Designing a nanobody against a fungal glutaredoxin

The target is a glutaredoxin from an ascomycete fungus, a member of a family of small proteins that work with glutathione.

Target sequence: MTMLPICLLSTEVKAAIDKAVASAPVVLFMKGTPETPQCGFSRASIQILGLQGVDPKKFTAFNVLEDPELRQGIKEYSDWPTIPQLYVEKEFIGGCDILMSMHQNGELAKLLAEKGVLVTGEPETEK

Starting nanobody: QVQLQESGGGLVQAGGSLRLSCAASGNIDSLEVMGWYRQAPGKEREFVAAIDDDGDALYADSVKGRFTISRDNAKNTVYLQMNSLKPEDTAVYYCASVVLGYWGQGTQVTVSS

Co-folded model of the target and the binder:
Amino acid sequence: MTMLPICLLSTEVKAAIDKAVASAPVVLFMKGTPETPQCGFSRASIQILGLQGVDPKKFTAFNVLEDPELRQGIKEYSDWPTIPQLYVEKEFIGGCDILMSMHQNGELAKLLAEKGVLVTGEPETEK
Amino acid sequence: QVQLQESGGGLVQAGGSLRLSCAASGNIDSLEVMGWYRQAPGKEREFVAAIDDDGDALYADSVKGRFTISRDNAKNTVYLQMNSLKPEDTAVYYCASVVLGYWGQGTQVTVSS
């Protein structure tokens, strides 16, 4: 633990992250972009979201490599030490390890369906 | 397609070490993200560790500092070095490529007190 001021989550950085997390129903903080992921875990996370059928109009990604304050701030915001980080309807869901676990056990499909963020076959009780 | 074969499990005393191996066969391509999961009797399968194609690793909090995941792309093999083993680590350990949907048969690790 260092006493670097930038390591503390400022009110301004928190407000910016609140806004980013609210910018779409599904938000991924990642290394790189969905088109050009910069690490394997960010790539796997994008692949999982694609396999699940997340509607691109309901999805936004933020590239933390372009913003050191964001990269450090999002880790403090979520109390999660790694990138990527997935948020759904402003709630932190997890990093790549959580996404992989929820993907393989079907919990991610259920969550995304319940939130109405899938392109087609949106599961509803009336289906 | 890809077949995953775990090996290296066994019985070990608490405080001991084991090294698990996961050999991938079939496709020659580098596996993107490989992981280890474990399942103890009566419990759900849980994440242990994952490694990406660049060698970066993620660990469950319960194993961080004690387990190390690594890979040898030339041998198409992923390893899990398990140190400072505890009875709570007793489980069947599975190697997986979660994005591709491939799982091994599992290898039993039993840690006696």

The site is mostly helical. One stretch of the target presents Gly40, Phe41, Arg43, Ala44, Gln47, Ile48 and Leu51, and another presents Cys96, Asp97, Met100, Ser101, His103 and Gln104. Numbering runs sequentially along each chain, without an antibody scheme. All structures and binding effects here are a computer model's estimates, and none has been measured. Each candidate is compared with the parent sequence, the best design so far.

The first candidate, E32D/D52E, will presumably bind more weakly than the parent sequence. In the binder's CDR1, Glu32 lies against the target's Arg43 and hydrogen-bonds to Gln47, whereas the shorter Asp forms a salt bridge with Arg43. In CDR2, Glu52 keeps the old contacts with the target's Gly40 and Phe41, but neighbouring Asp53 loses its own bridge to Arg43, which may be the cost.

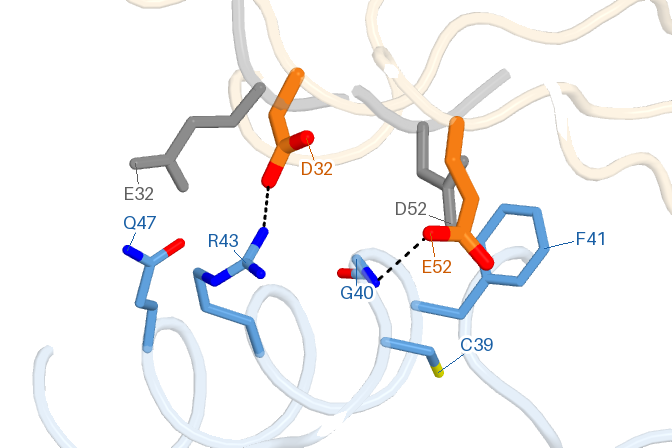
E32D and D52E near the target's Gly40, Phe41, Arg43 and Gln47, with old side chains gray, new ones orange and target residues blue. In every panel, a dashed line is a polar contact in that particular model; the discussion ignores those that don't recur across predictions.

My read on E32D/L58A is a probable loss in affinity. Leu58 in the binder's CDR2 rests on the target's Phe41 and Asp97, and alanine offers much less surface. The candidate has no reliable pose, so lost packing is only a possible explanation.

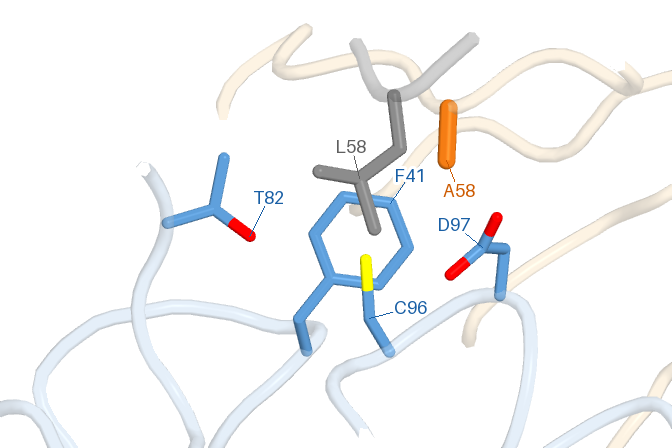
L58A beside the target's Phe41, Cys96 and Asp97.

For E32D/D52E/L58A, the prediction is a large affinity loss, again without a dependable pose. It differs from the previous candidate only by D52E, suggesting that a longer acid fits poorly beside the target's Gly40 and Phe41.

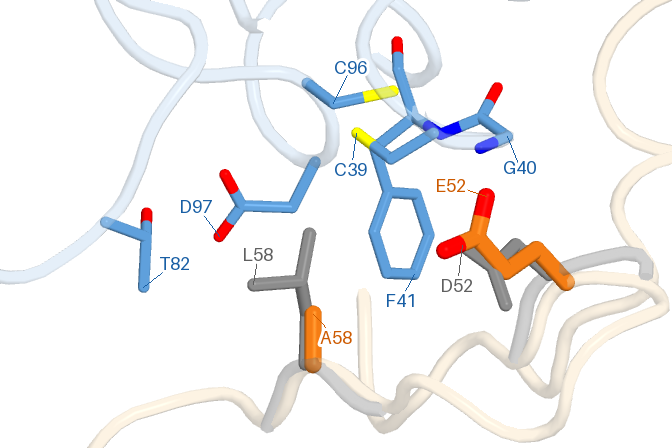
D52E and L58A, overlaid on the parent's pose, near the target's Gly40, Phe41 and Asp97.

In the presence of E32D/L58A/G101L, modelled binding appears enhanced. Gly101 in the binder's CDR3 makes no lasting contact, but leucine lies against the target's His103 and Gln104. The binder's Asp32 pairs with Arg43, Ala58 still reaches Phe41, and its Phe47 and Ala50 now meet the target's Met100. Since E32D/L58A alone does worse, G101L makes the difference, probably by burying additional surface. This becomes the parent sequence.

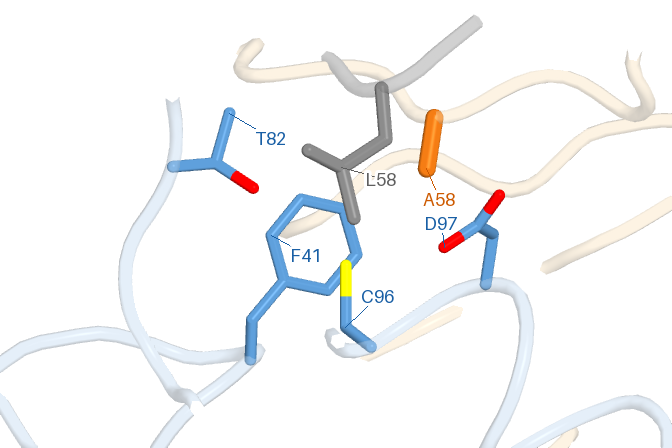
L58A with the target's Phe41, Cys96 and Asp97.

The D32Q/I51H/V98L candidate will presumably bind far more weakly, and its placement is uncertain. Glutamine removes the charge that pairs with the target's Arg43, histidine puts a polar ring at a CDR2 position grazing Phe41, and leucine enlarges a CDR3 side chain already against Met100. Any of these could be responsible.

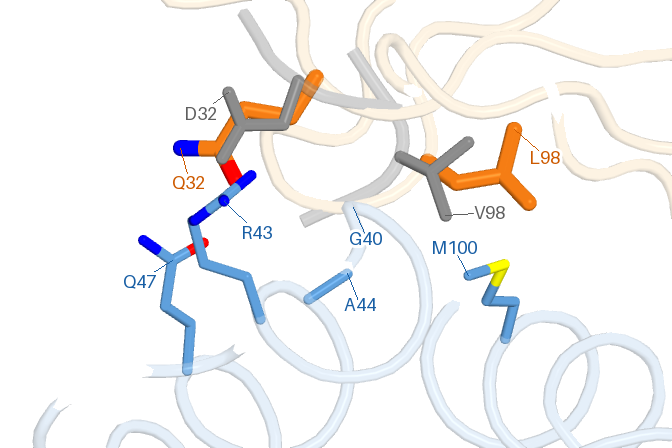
D32Q and V98L near the target's Arg43, Gln47 and Met100.

I read L31F/D54K as a probable gain in affinity. Neither binder position, in CDR1 and CDR2 respectively, touches the target steadily before or after, so contacts do not explain the result. Both edits join the parent sequence.

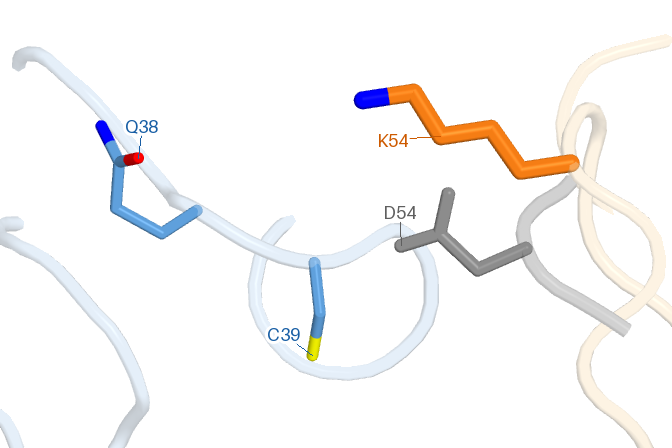
D54K near the target's Gln38 and Cys39.

D52Y/V99Y/L101Q gives a large predicted loss, with no convincing pose. In the parent, Asp52 hydrogen-bonds to the backbone of the target's Gly40. Val99 in CDR3 nestles against the target's Ala44, Gln47 and Ile48, and its backbone hydrogen-bonds to His103. Tyrosines may be too bulky for these places, while glutamine makes the binder's position 101 polar.

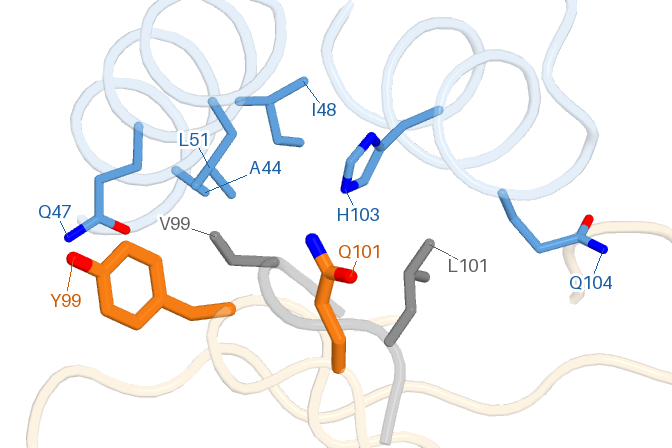
V99Y and L101Q, overlaid on the parent's pose, near the target's Ala44, Ile48, His103 and Gln104.

With V33F/A58E/L101M, computed binding appears greatly diminished, and the pose is unresolved. Val33 in the binder's CDR1 sits against the target's Phe41 and Ala44, where a ring could crowd the interface. Glu58 would bring negative charge toward the target's Asp97, and methionine replaces the branched leucine on His103 and Gln104 with a more flexible chain.

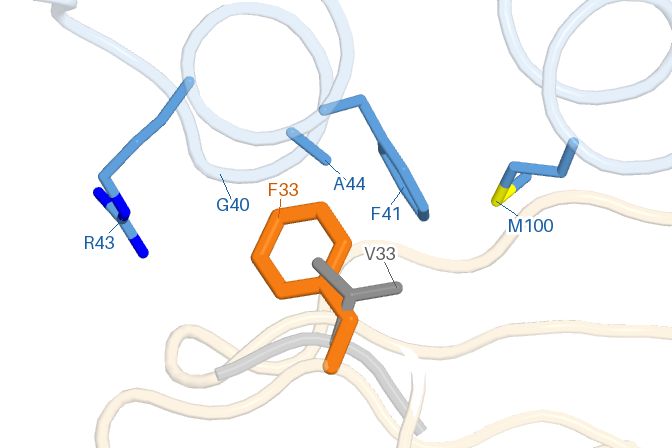
V33F, overlaid on the parent's pose, among the target's Phe41, Ala44 and Met100.

A50V/D52G is expected to bind much more weakly than the parent sequence. Ala50 in the binder's CDR2 already touches the target's Met100, so valine may not have room. Glycine removes the side chain that meets the target's Gly40 and could loosen the loop. No trustworthy pose is available to test either idea.

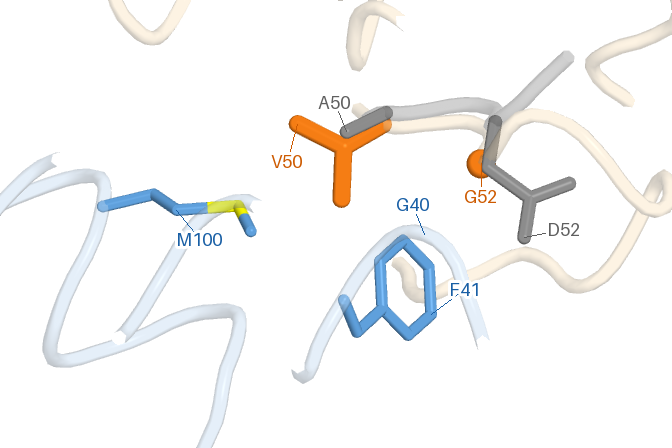
A50V and D52G near the target's Gly40, Phe41 and Met100.

My read on Y59G/L101F is probably a steep drop in affinity, and the model cannot place it with confidence. The binder's Tyr59, in CDR2, only brushes the target's Asp97, though glycine there might destabilize the strand. Phenylalanine stays hydrophobic, but its flat ring may fit His103 and Gln104 less well than leucine.

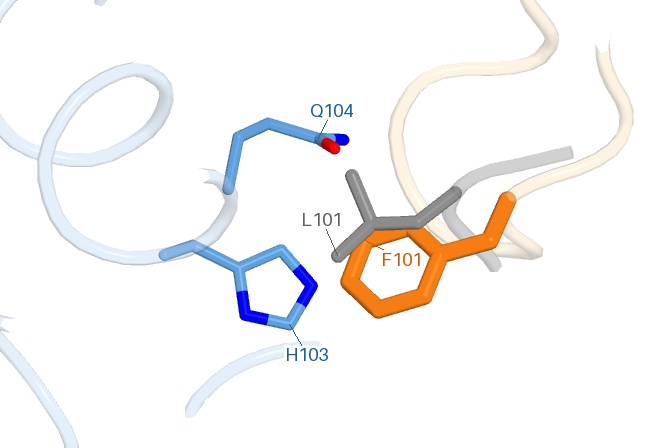
L101F beside the target's His103 and Gln104.

For V98L/V99M, the prediction is a large affinity loss, with no settled pose. The binder's valines lie against the target's Met100 and the Ala44, Gln47 and Ile48 patch, respectively. Both replacements are hydrophobic but longer, which suggests that shape matters here as well as hydrophobicity.

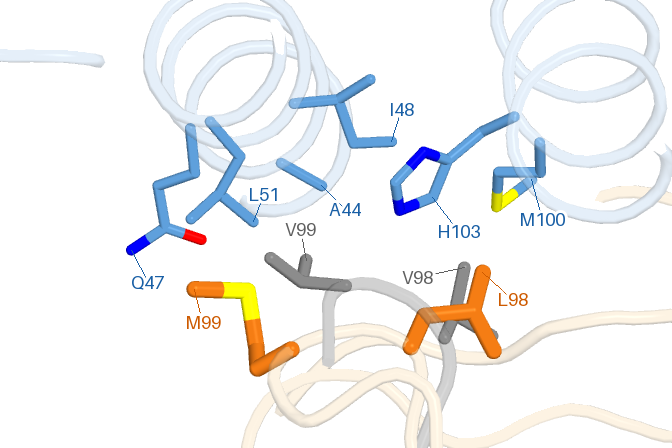
V98L and V99M, overlaid on the parent's pose, near the target's Ala44, Ile48 and Met100.

In the presence of D32L/D56E, predicted binding appears diminished. In this parent's model, Asp32 only skims the target's Arg43 and Gln47. Leucine lies against Arg43 but cannot complement its charge, a plausible cost. Glu56 in the binder's CDR2 remains peripheral, grazing the target's Phe41 as Asp did, and now Lys31 too.

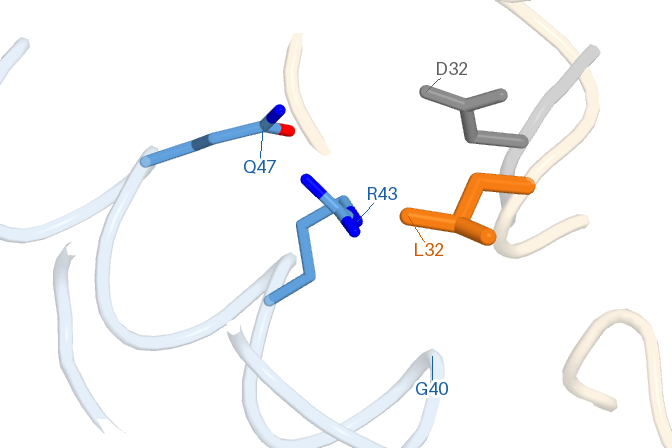
D32L near the target's Gly40, Arg43 and Gln47.

The D32E/A58L candidate will presumably bind on par with the parent sequence, which is kept. Both edits restore starting residues. Glu32 finds no stable partner, while Leu58 turns alanine's light touch into packing on the target's Phe41, Cys96 and Asp97. The effects may cancel, or both may be small.

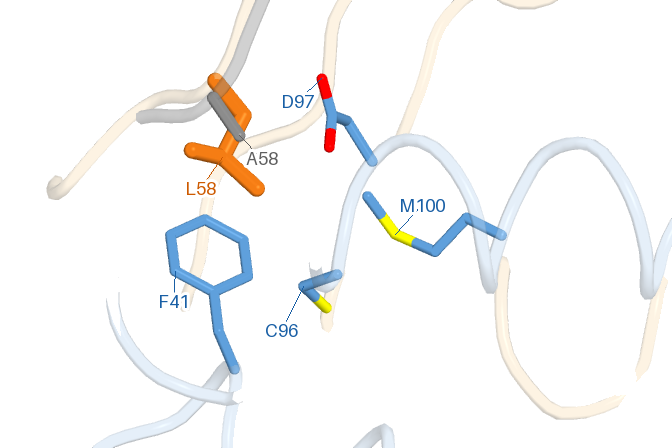
A58L with the target's Phe41, Cys96, Asp97 and Met100.

I read D53E/A58S/V99A as a probable large loss in affinity. The binder's Glu53 trades the salt bridge with the target's Arg43 for a hydrogen bond to the Gly40 backbone, and Ser58 rests on Phe41. Ala99 still meets the target's Ala44 and Gln47, but loses Ile48 and the backbone bond to His103. The binder's framework Arg45 and Phe47 also lose their contacts with Gln104 and Ser101, so the damage seems widely spread.

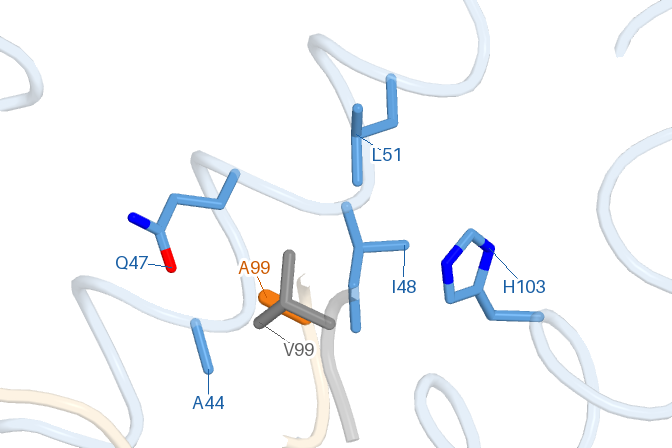
V99A near the target's Ala44, Gln47, Ile48 and His103.

Y59P/L100N gives a predicted affinity gain. The binder's Pro59 just grazes the target's Asp97, as tyrosine did, and Asn100 in CDR3 has less contact with the target's Leu51 than leucine had. The contacts offer no explanation, although proline might stiffen the backbone. Both edits enter the parent sequence.

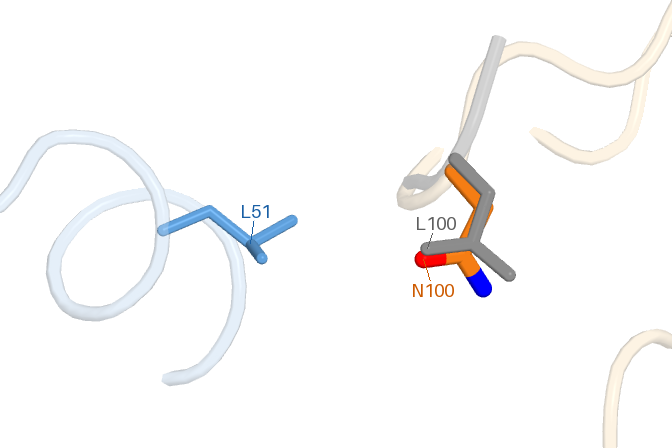
L100N beside the target's Leu51.

With V33E/A50P/L101I, modelled binding appears sharply diminished, and no reliable pose emerges. Glu33 would bury a charge where the binder's valine meets the target's Phe41, Ala44 and Met100. Proline could distort the strand holding position 50 against Met100, and isoleucine shifts the branch point of the side chain facing His103 and Gln104.

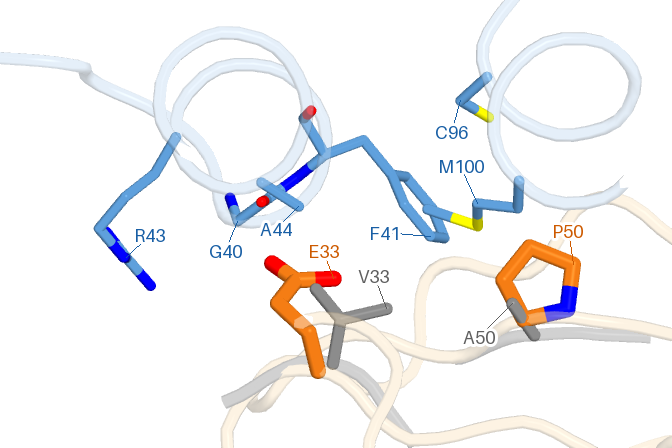
V33E and A50P, overlaid on the parent's pose, near the target's Phe41, Ala44 and Met100.

D32E/A58D/L101G is expected to bind far more weakly. The binder's Glu32 loses the salt bridge to the target's Arg43, Asp58 keeps contact with Phe41 but sits near the like-charged Asp97, and Gly101 leaves His103 and hardly reaches Gln104. The binder's Val98 backbone and Trp103 gain hydrogen bonds to Gln104, but its Tyr37, Arg45 and Phe47 lose packing. Since D32E is tolerated alongside A58L, repulsion and the missing leucine are the likelier causes.

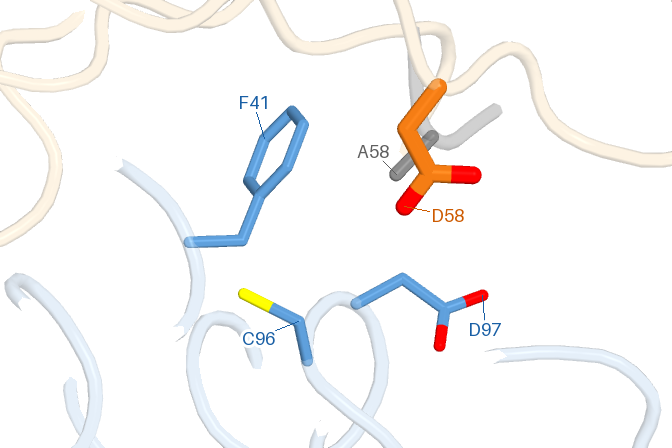
A58D near the target's Phe41, Cys96 and Asp97.

The best design overall carries L31F/E32D/D54K/L58A/Y59P/L100N/G101L. It is predicted to bind far better than the starting nanobody, and its interface is modelled with confidence.

Final sequence: QVQLQESGGGLVQAGGSLRLSCAASGNIDSFDVMGWYRQAPGKEREFVAAIDDKGDAAPADSVKGRFTISRDNAKNTVYLQMNSLKPEDTAVYYCASVVNLYWGQGTQVTVSS

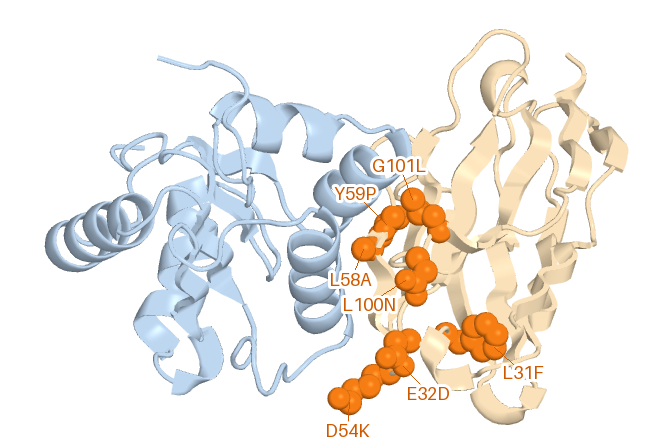
The final complex, with the target pale blue, the binder pale orange and side chains that differ from the start as orange spheres.

The predictions favor a binder that covers the target's Phe41, Ala44, Ile48 and Met100 with compact hydrophobic side chains: valines at binder positions 33, 98 and 99, and alanine at 50. Leucine at 101, against the target's His103 and Gln104, is the best-supported gain. The framework's Tyr37, Arg45 and Trp103 also cover Gln104, while its Phe47 lies across the target's Asp97, Met100 and Ser101. On the polar side, the models favor short acids, with Asp32 and Asp53 toward Arg43 and Asp52 at Gly40. Position 58 appears to accept alanine or leucine. The edits kept at 31, 54, 59 and 100 help in pairs, for reasons the contacts do not reveal.

The predictions argue against extra bulk at binder positions 33, 50, 52, 98 and 99, buried charge at 33, an acid at 58 near the target's Asp97, and replacing Leu101. Most of these warnings come from combined edits, so they are less certain for any single position.